# Side chains at the interface of a minibinder and a DUF4145 protein

The target is a bacterial DUF4145 domain-containing protein.

Target sequence: MEELEYNKTQNNILSVICIVCKNKNRHKVLLSVEKTGREPMGYQEYYFWSSIYQIIECQGCGAISFRSEDSNSEDYDEDGVHFQNVLIYPKRTSDTWEIKSFFNVPNNLRRIYRETIDCYNNDNLILCGAGIRGLVEGLCKENNIIDGEIEIKKNDGSIIKRRIDNLQGKINGLYENGKLTKDNAEILHEHRFLGNKAIHELQPPSKEELDLALEIIENIFNTLYEIPQKGMQLKHQRLNNKK

Starting minibinder: SKKTRAELEAEKKELQQRITAAMAEKKRIFEGQERLGLRKPTKESNKRYAELSAEINALYAQLEAVAEKLAQ

Structure prediction before any mutation:
């Protein structure tokens, strides 16, 4: 039998990380809906479950979030302690990647960047990897990089060099044109290799692998777009002081 | 050599004012685009953003040239 109730947790105070304040603080439950039920599990046993849905408000800044809490009579950890499953929207855990502001990055790249971070934050990790590849392609397009040199090892042990216009070549092209450090290029190649393996095995890349790639993308945004503009601003501030 | 120091100083000030105005407009467009999140900005706003970026770069180059003449 299922039972529906309203506002049983209204005005309760929760300690939650605020998405705006970035710190754990008090959130007030403005409204809630509570559902409970039981279902037969066969011979004389019952499965009990509960779901609590809440609208919560940060008491510091007024930001509104949605929270759910679910549990059932089988939710016990390895130590035999009963637990609840809590979800908060928008997500605000330490695992979420902050979308940073890049004033001088073209809008098409900023949009792909935001979509890529949203994929990361919603555990759409295969799509996040695809977004990172799209960012490398877009960076190459914006910087007129169409290919790069790769080394091909022949059966006799000799090495030949060819220009290739796939992702591997384009990462090298970014490095060749001073847009990417050698170390950052090697990390992107590791991400490219692991992404290819993941597609063949239908497994997502790890968040740790994606973290490294995202750091490199943000670093490239800073070095190609933001830092040069800040450098020009500083130079012109110095020139305003006539000598 | 053809312009006086006073003329170069006036030109410098005008370029600085134009850079400030262009940067302010670019910032307004940027902030509007960022508020859209994943929604697509207008072609007009993207065009204006690109025009302002190019204008700002050209103005910095002109300002540098004037500043070099003033340093002589």
């Amino acid at each position: 039998m299922e039972e529906l109730e309203y506002n049983k947790t209204q005005n309760n105070i929760l300690s939650v990380i605020c998405i705006v304040c970035k710190n754990k603080n008090r959130h007030k439950v403005l409204l809630s809906v509570e559902k409970t039920g039981r279902e037969p599990m066969g011979y004389q046993e019952y499965y009990f479950w509960s779901s609590i849905y809440q609208i919560i408000e940060c008491q510091g800044c007024g930001a509104i979030s949605f929270r759910s809490e679910d549990s059932n009579s089988e939710d016990y950890d390895e130590d035999g302690v009963h637990f609840q499953n809590v979800l908060i929207y928008p997500k605000r855990t330490s695992d979420t990647w902050e979308i940073k502001s890049f004033f001088n990055v073209p809008n098409n790249l900023r949009r792909i960047y935001r979509e890529t971070i949203d994929c990361y934050n919603n555990d759409n990790l295969i799509l996040c990897g695809a977004g990172i590849r799209g960012l490398v392609e877009g960076l190459c397009k914006e910087n007129n990089i169409i290919d790069g040199e790769i080394e091909i090892k022949k059966n006799d042990g000799s090495i030949i060099k060819r220009r290739i216009d796939n992702l591997q070549g384009k990462i090298n092209g970014l490095y060749e044109n001073g847009k990417l450090t050698k170390d950052n290029a090697e990390i992107l190649h590791e991400h490219r290799f692991l992404g290819n393996k993941a597609i063949h095995e239908l497994q997502p890349p790890s968040k740790e692998e994606l973290d490294l790639a995202l750091e490199i993308i943000e670093n490239i945004f800073n070095t190609l777009y933001e830092i040069p503009q800040k450098g020009m601003q500083l130079k012109h501030q110095r020139l305003n002081n006539k000598k | 050599s053809k312009k006086t120091r006073a003329e170069l100083e006036a030109e410098k000030k005008e370029l600085q004012q134009r850079i400030t105005a262009a940067m302010a407009e670019k910032k307004r467009i940027f902030e509007g685009q960022e508020r859209l999140g994943l929604r697509k900005p207008t072609k007009e706003s993207n065009k204006r953003y690109a025009e302002l970026s190019a204008e700002i770069n050209a103005l910095y180059a002109q300002l540098e040239a004037v500043a070099e003449k003033l340093a002589q």

All structures here are computed rather than measured, as is each verdict on whether a mutation strengthens, weakens or maintains binding.

## The surface around target F103

The first mutant carries Y49S, in the binder's second helix. In the starting design, our initial reference, Y49 hydrogen-bonds to the backbone of target F103 and V105. The mutation is predicted to impair binding and is set aside. The model cannot place this mutant reliably, leaving open whether the hydrogen bonds or the ring's bulk matter more.

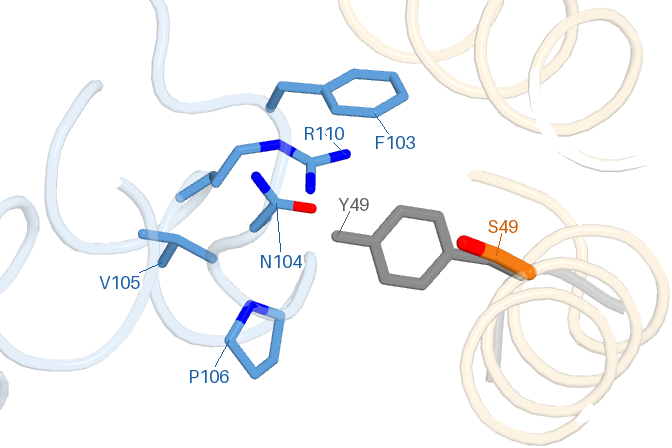
Y49S near target F103, V105 and R110, with the old side chain gray, the new one orange and target residues blue. In every panel, a dashed line is a polar contact in that particular model; the description keeps to bonds found in a majority of the models.

F30T, in the first helix, replaces a ring that rests against target F102, F103 and R110. It is predicted to be severely damaging, so the reference stands. No dependable pose emerges, but a small, polar threonine probably cannot cover this largely aromatic patch.

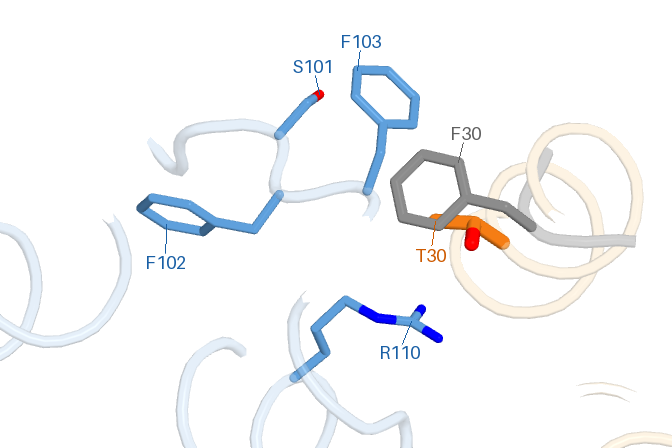
F30T beside target S101, F102, F103 and R110.

F30I exchanges the same ring for an aliphatic side chain. By the model, this mutant is less likely to bind, and F30 stays. Its placement is also uncertain, though the outcome suggests that hydrophobicity alone is not enough here.

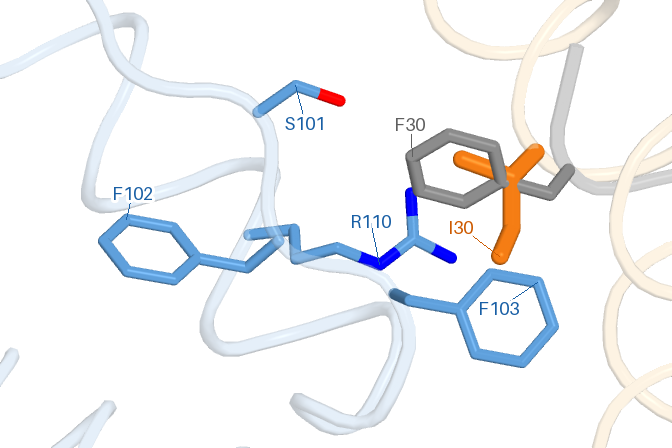
F30I with target S101, F102, F103 and R110.

## The binder's loop and the target helices

P41F alters the loop between the binder's helices, where proline touches target N107 and R111. It is predicted to stabilize the complex greatly, and the mutant becomes the reference. F41 keeps those partners and adds target R110 and R114. Arginines offer long aliphatic stems and flat, charged ends that pair well with aromatic rings, which may explain the gain. Nearby, binder F30 and E34 now reach target S101, while binder K26 loses its hydrogen bond to target N104.

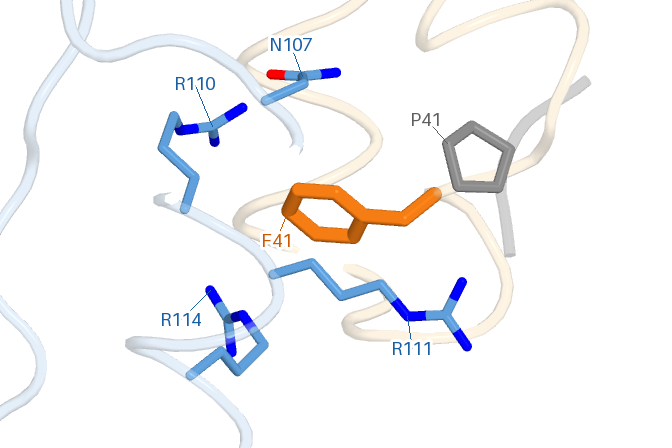
P41F among target N107, R110, R111 and R114.

Q16H changes a first-helix glutamine that hydrogen-bonds to target N240. The mutation is predicted to be tolerated but brings no advantage, so it is not kept. Histidine instead leans on target H236 and hydrogen-bonds to it, apparently an even trade.

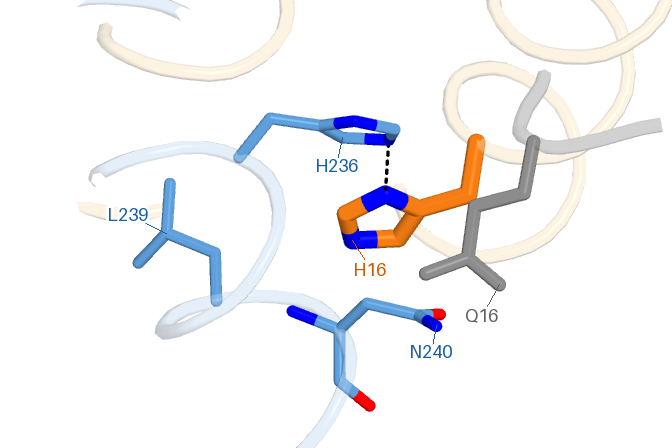
Q16H near target H236, L239 and N240.

L63F enlarges a second-helix residue that lies against target H236. It is predicted to improve binding and joins P41F in the reference. The ring spans target H236, L239 and N240, probably covering this helix face more fully than leucine does. Binder E64 also gains contact with target L239, and binder Q16 shifts its hydrogen bond from target N240 to H236.

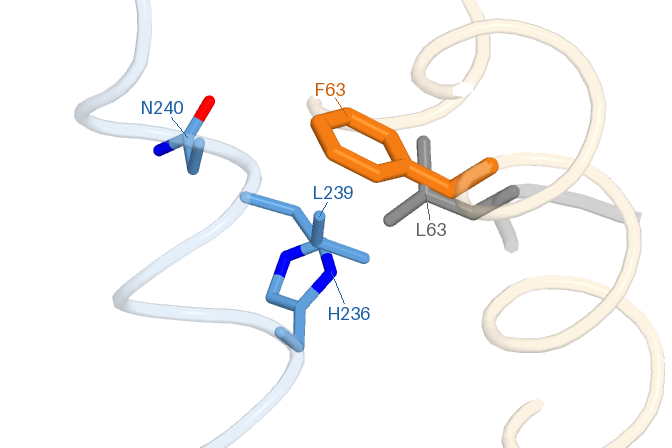
L63F facing target H236, L239 and N240.

## Around target F103 and N107

Y49F removes the hydroxyl from a tyrosine that, in this reference, hydrogen-bonds to the backbone of target F103 and touches N107. Predicted binding is essentially unchanged, and the reference keeps Y49. The ring still meets N107, and binder K26 regains its bond to target N104, so the hydroxyl seems dispensable.

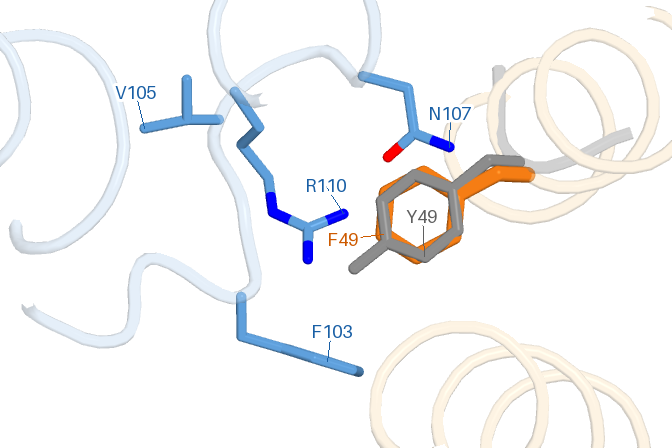
Y49F beside target F103, V105, N107 and R110.

K26D reverses the charge of a first-helix lysine lying against target F103. It is predicted to destabilize the complex strongly and is rejected. Aspartate still touches F103, but binder M23 no longer does. A short, acidic side chain may be a poor substitute for lysine, whose long stem and positive tip both suit an aromatic neighbour.

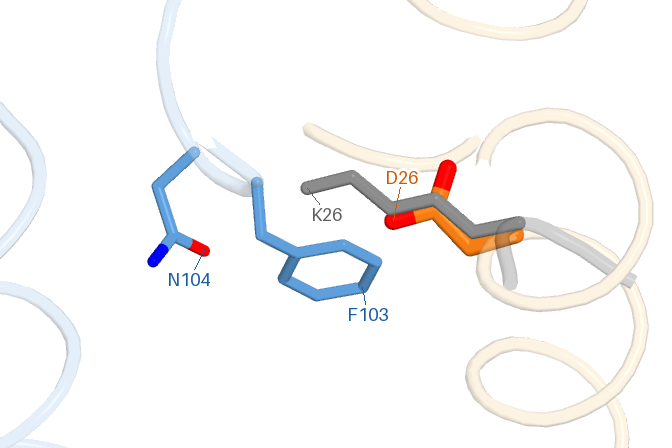
K26D next to target F103 and N104.

N46V replaces a second-helix asparagine that both touches and hydrogen-bonds to target N107. The model finds this mutant about as likely to bind as the reference, which is retained. Valine keeps the contact without the hydrogen bond, suggesting that this bond adds little.

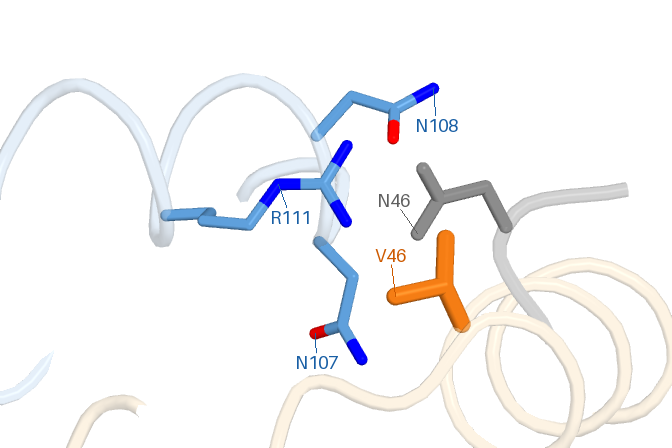
N46V near target N107, N108 and R111.

F30I is now made alongside F41 and F63, in a design where the F30 ring contacts target S101, F102, F103 and R110. The mutation is again predicted to be damaging and is dropped. Isoleucine reaches only F103 and R110, and binder E34 loses its salt bridge to target R114. New bonds from binder K26 and Y49 to the target backbone apparently cannot make up for the missing ring.

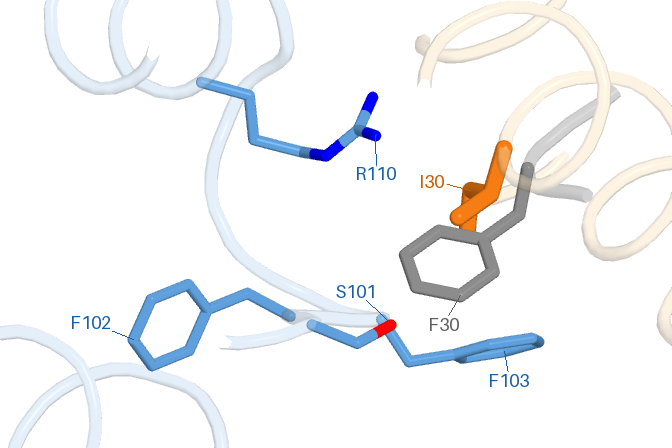
F30I in the updated reference, with target S101, F102, F103 and R110.

K26V puts a short, uncharged side chain in place of the lysine resting on target F103. By the model, the mutant is far less likely to bind, so K26 stays. There is no trustworthy pose to interpret. Since both valine and aspartate fare badly, the likely cause is the loss of lysine's reach, its positive charge or both.

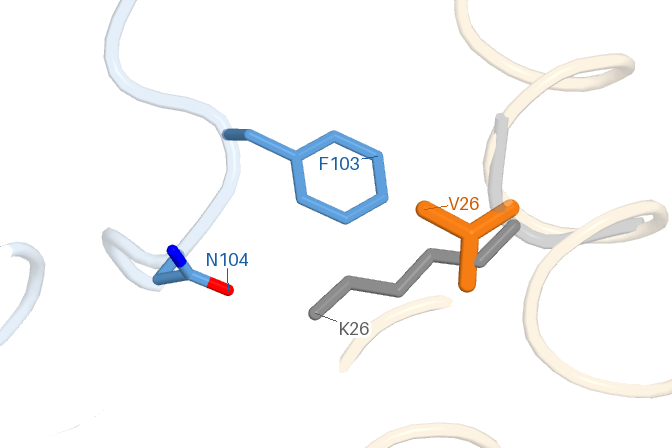
K26V, laid onto the reference's pose, near target F103 and N104.

## Along the binder's helices and loop

Q16H returns with F63 present, where the glutamine hydrogen-bonds to target H236 and touches N240. Its predicted effect is neutral, and it is not adopted. Histidine preserves both interactions and also rests against H236, so these polar side chains seem to do the same job.

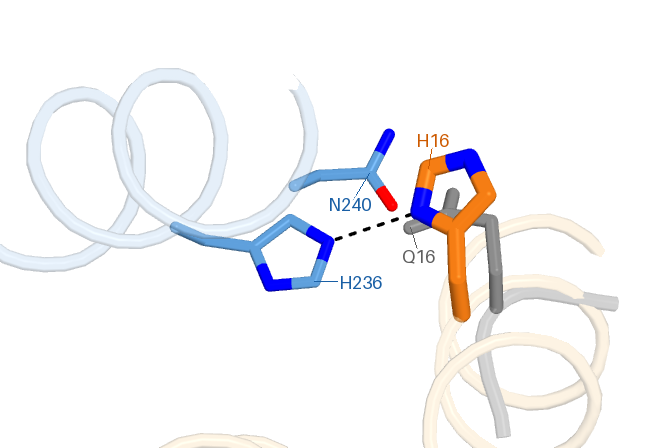
Q16H beside target H236 and N240.

Y49L swaps the tyrosine that meets target N107 and the F103 backbone for a nonaromatic residue. It is predicted to be tolerated, without displacing the reference. Leucine gives up the backbone hydrogen bond but stays against N107, which suggests that the position needs no ring.

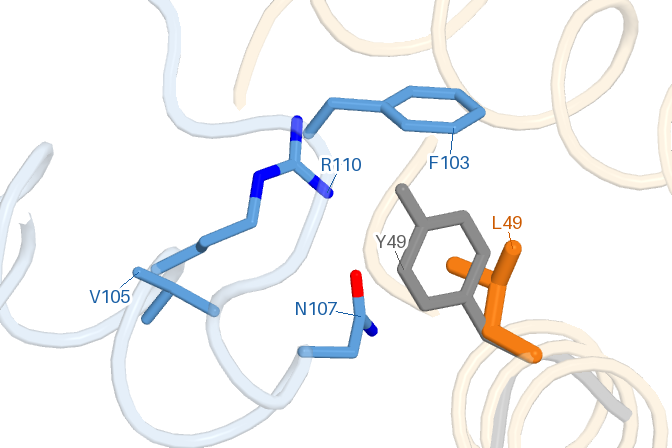
Y49L with target F103, V105, N107 and R110.

Y49I replaces that same tyrosine with a side chain branched closer to the backbone. Modelled binding holds steady, and Y49 remains. Isoleucine also touches target N107. Hydrophobic bulk is what phenylalanine, leucine and isoleucine share and serine lacks, so it may be the real requirement, although serine was tested only in the starting design.

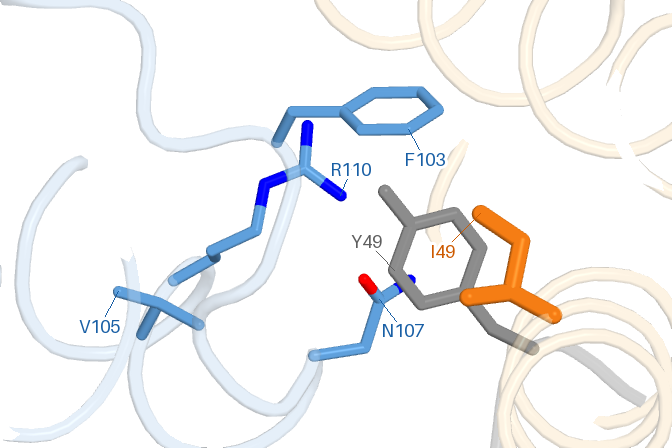
Y49I near target F103, V105, N107 and R110.

K27R changes a first-helix lysine that only grazes target F103. The complex is predicted to be about equally stable, so the mutation is left out. Arginine makes fuller contact with F103, a reminder that an added contact need not improve predicted binding.

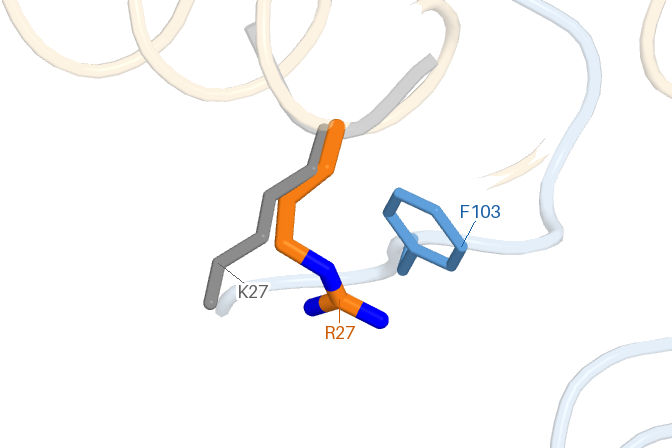
K27R next to target F103.

K40G removes a loop side chain that has no consistent target partner in the reference. It is predicted to be tolerated and is not carried forward. The backbones of binder L38 and F41 lose their hydrogen bonds to target R111, while binder K26 and N46 gain bonds to target N104 and N107, respectively. These shifts may offset each other, and the lysine itself appears expendable.

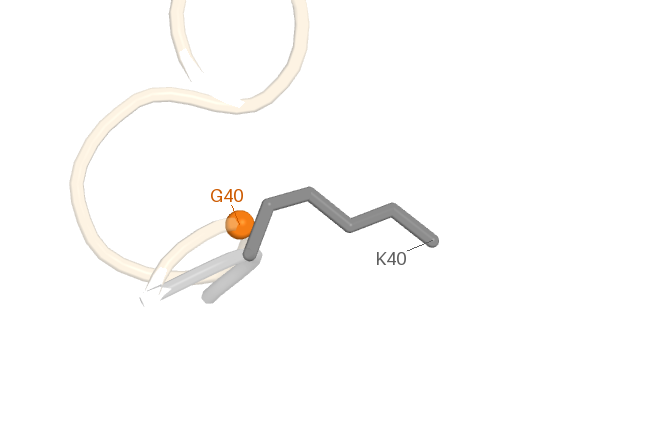
K40G, with no target residue close enough to be drawn.

F30E puts a carboxylate in place of the ring that covers target S101, F102, F103 and R110. It is predicted to impair binding severely and is discarded. Glutamate touches only F103, forming no salt bridge with R110, and binder E34 loses its bridge to target R114. As with threonine and isoleucine, the missing aromatic surface is the probable cause, perhaps compounded by placing a charge against a nonpolar patch.

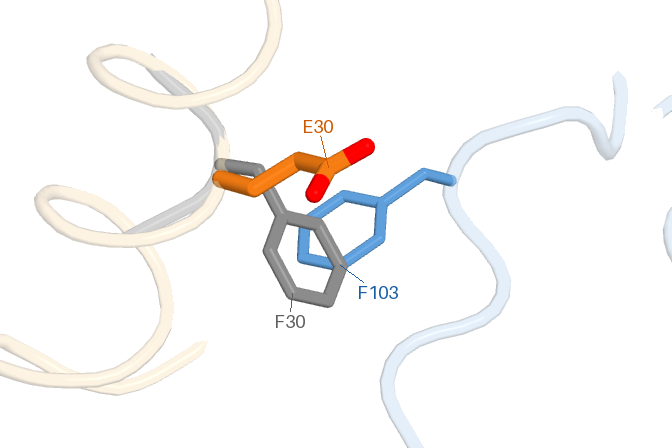
F30E beside target F103, with the old binder laid onto the new pose.

F63I trims the residue that spans target H236, L239 and N240. The change is predicted to destabilize the complex, so F63 is kept. Like the original leucine, isoleucine reaches only H236, which supports the idea that the ring's coverage matters. Binder K12 also loses a hydrogen bond to the backbone of target K242.

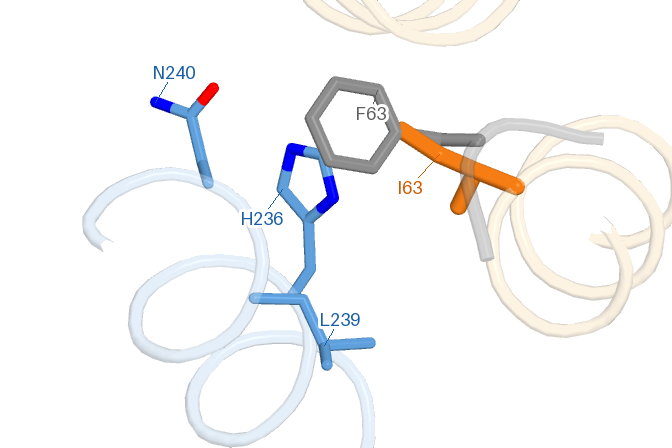
F63I facing target H236, L239 and N240.

## The whole interface

The best design of the series carries P41F+L63F and is predicted to bind far better than the starting minibinder.

Its sequence: SKKTRAELEAEKKELQQRITAAMAEKKRIFEGQERLGLRKFTKESNKRYAELSAEINALYAQFEAVAEKLAQ

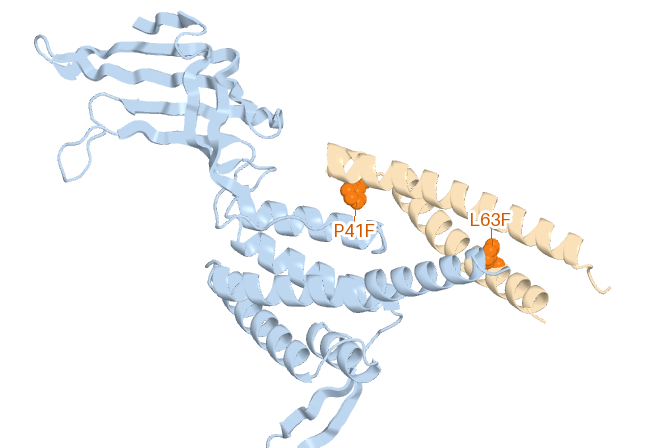
The final complex, with the target pale blue, the binder pale orange and the side chains of P41F+L63F as orange spheres.

The predictions favor aromatic rings at three binder positions: F30 against target F102, F103 and R110; F41 among target N107, R110, R111 and R114; and F63 across target H236, L239 and N240. They also favor the long, positively charged K26 beside target F103, and hydrophobic bulk, aromatic or not, at binder position 49. Salt bridges from binder E34 to target R110 and R114, and from binder E64 to target K235, flank these rings, though no mutant tests them directly.

Binder positions 16, 27, 40 and 46 accept the substitutions tried, with no predicted gain. The changes to avoid, by the model, are smaller or charged replacements for F30, a short side chain at 26, serine at 49, and leucine or isoleucine in place of the ring at 63.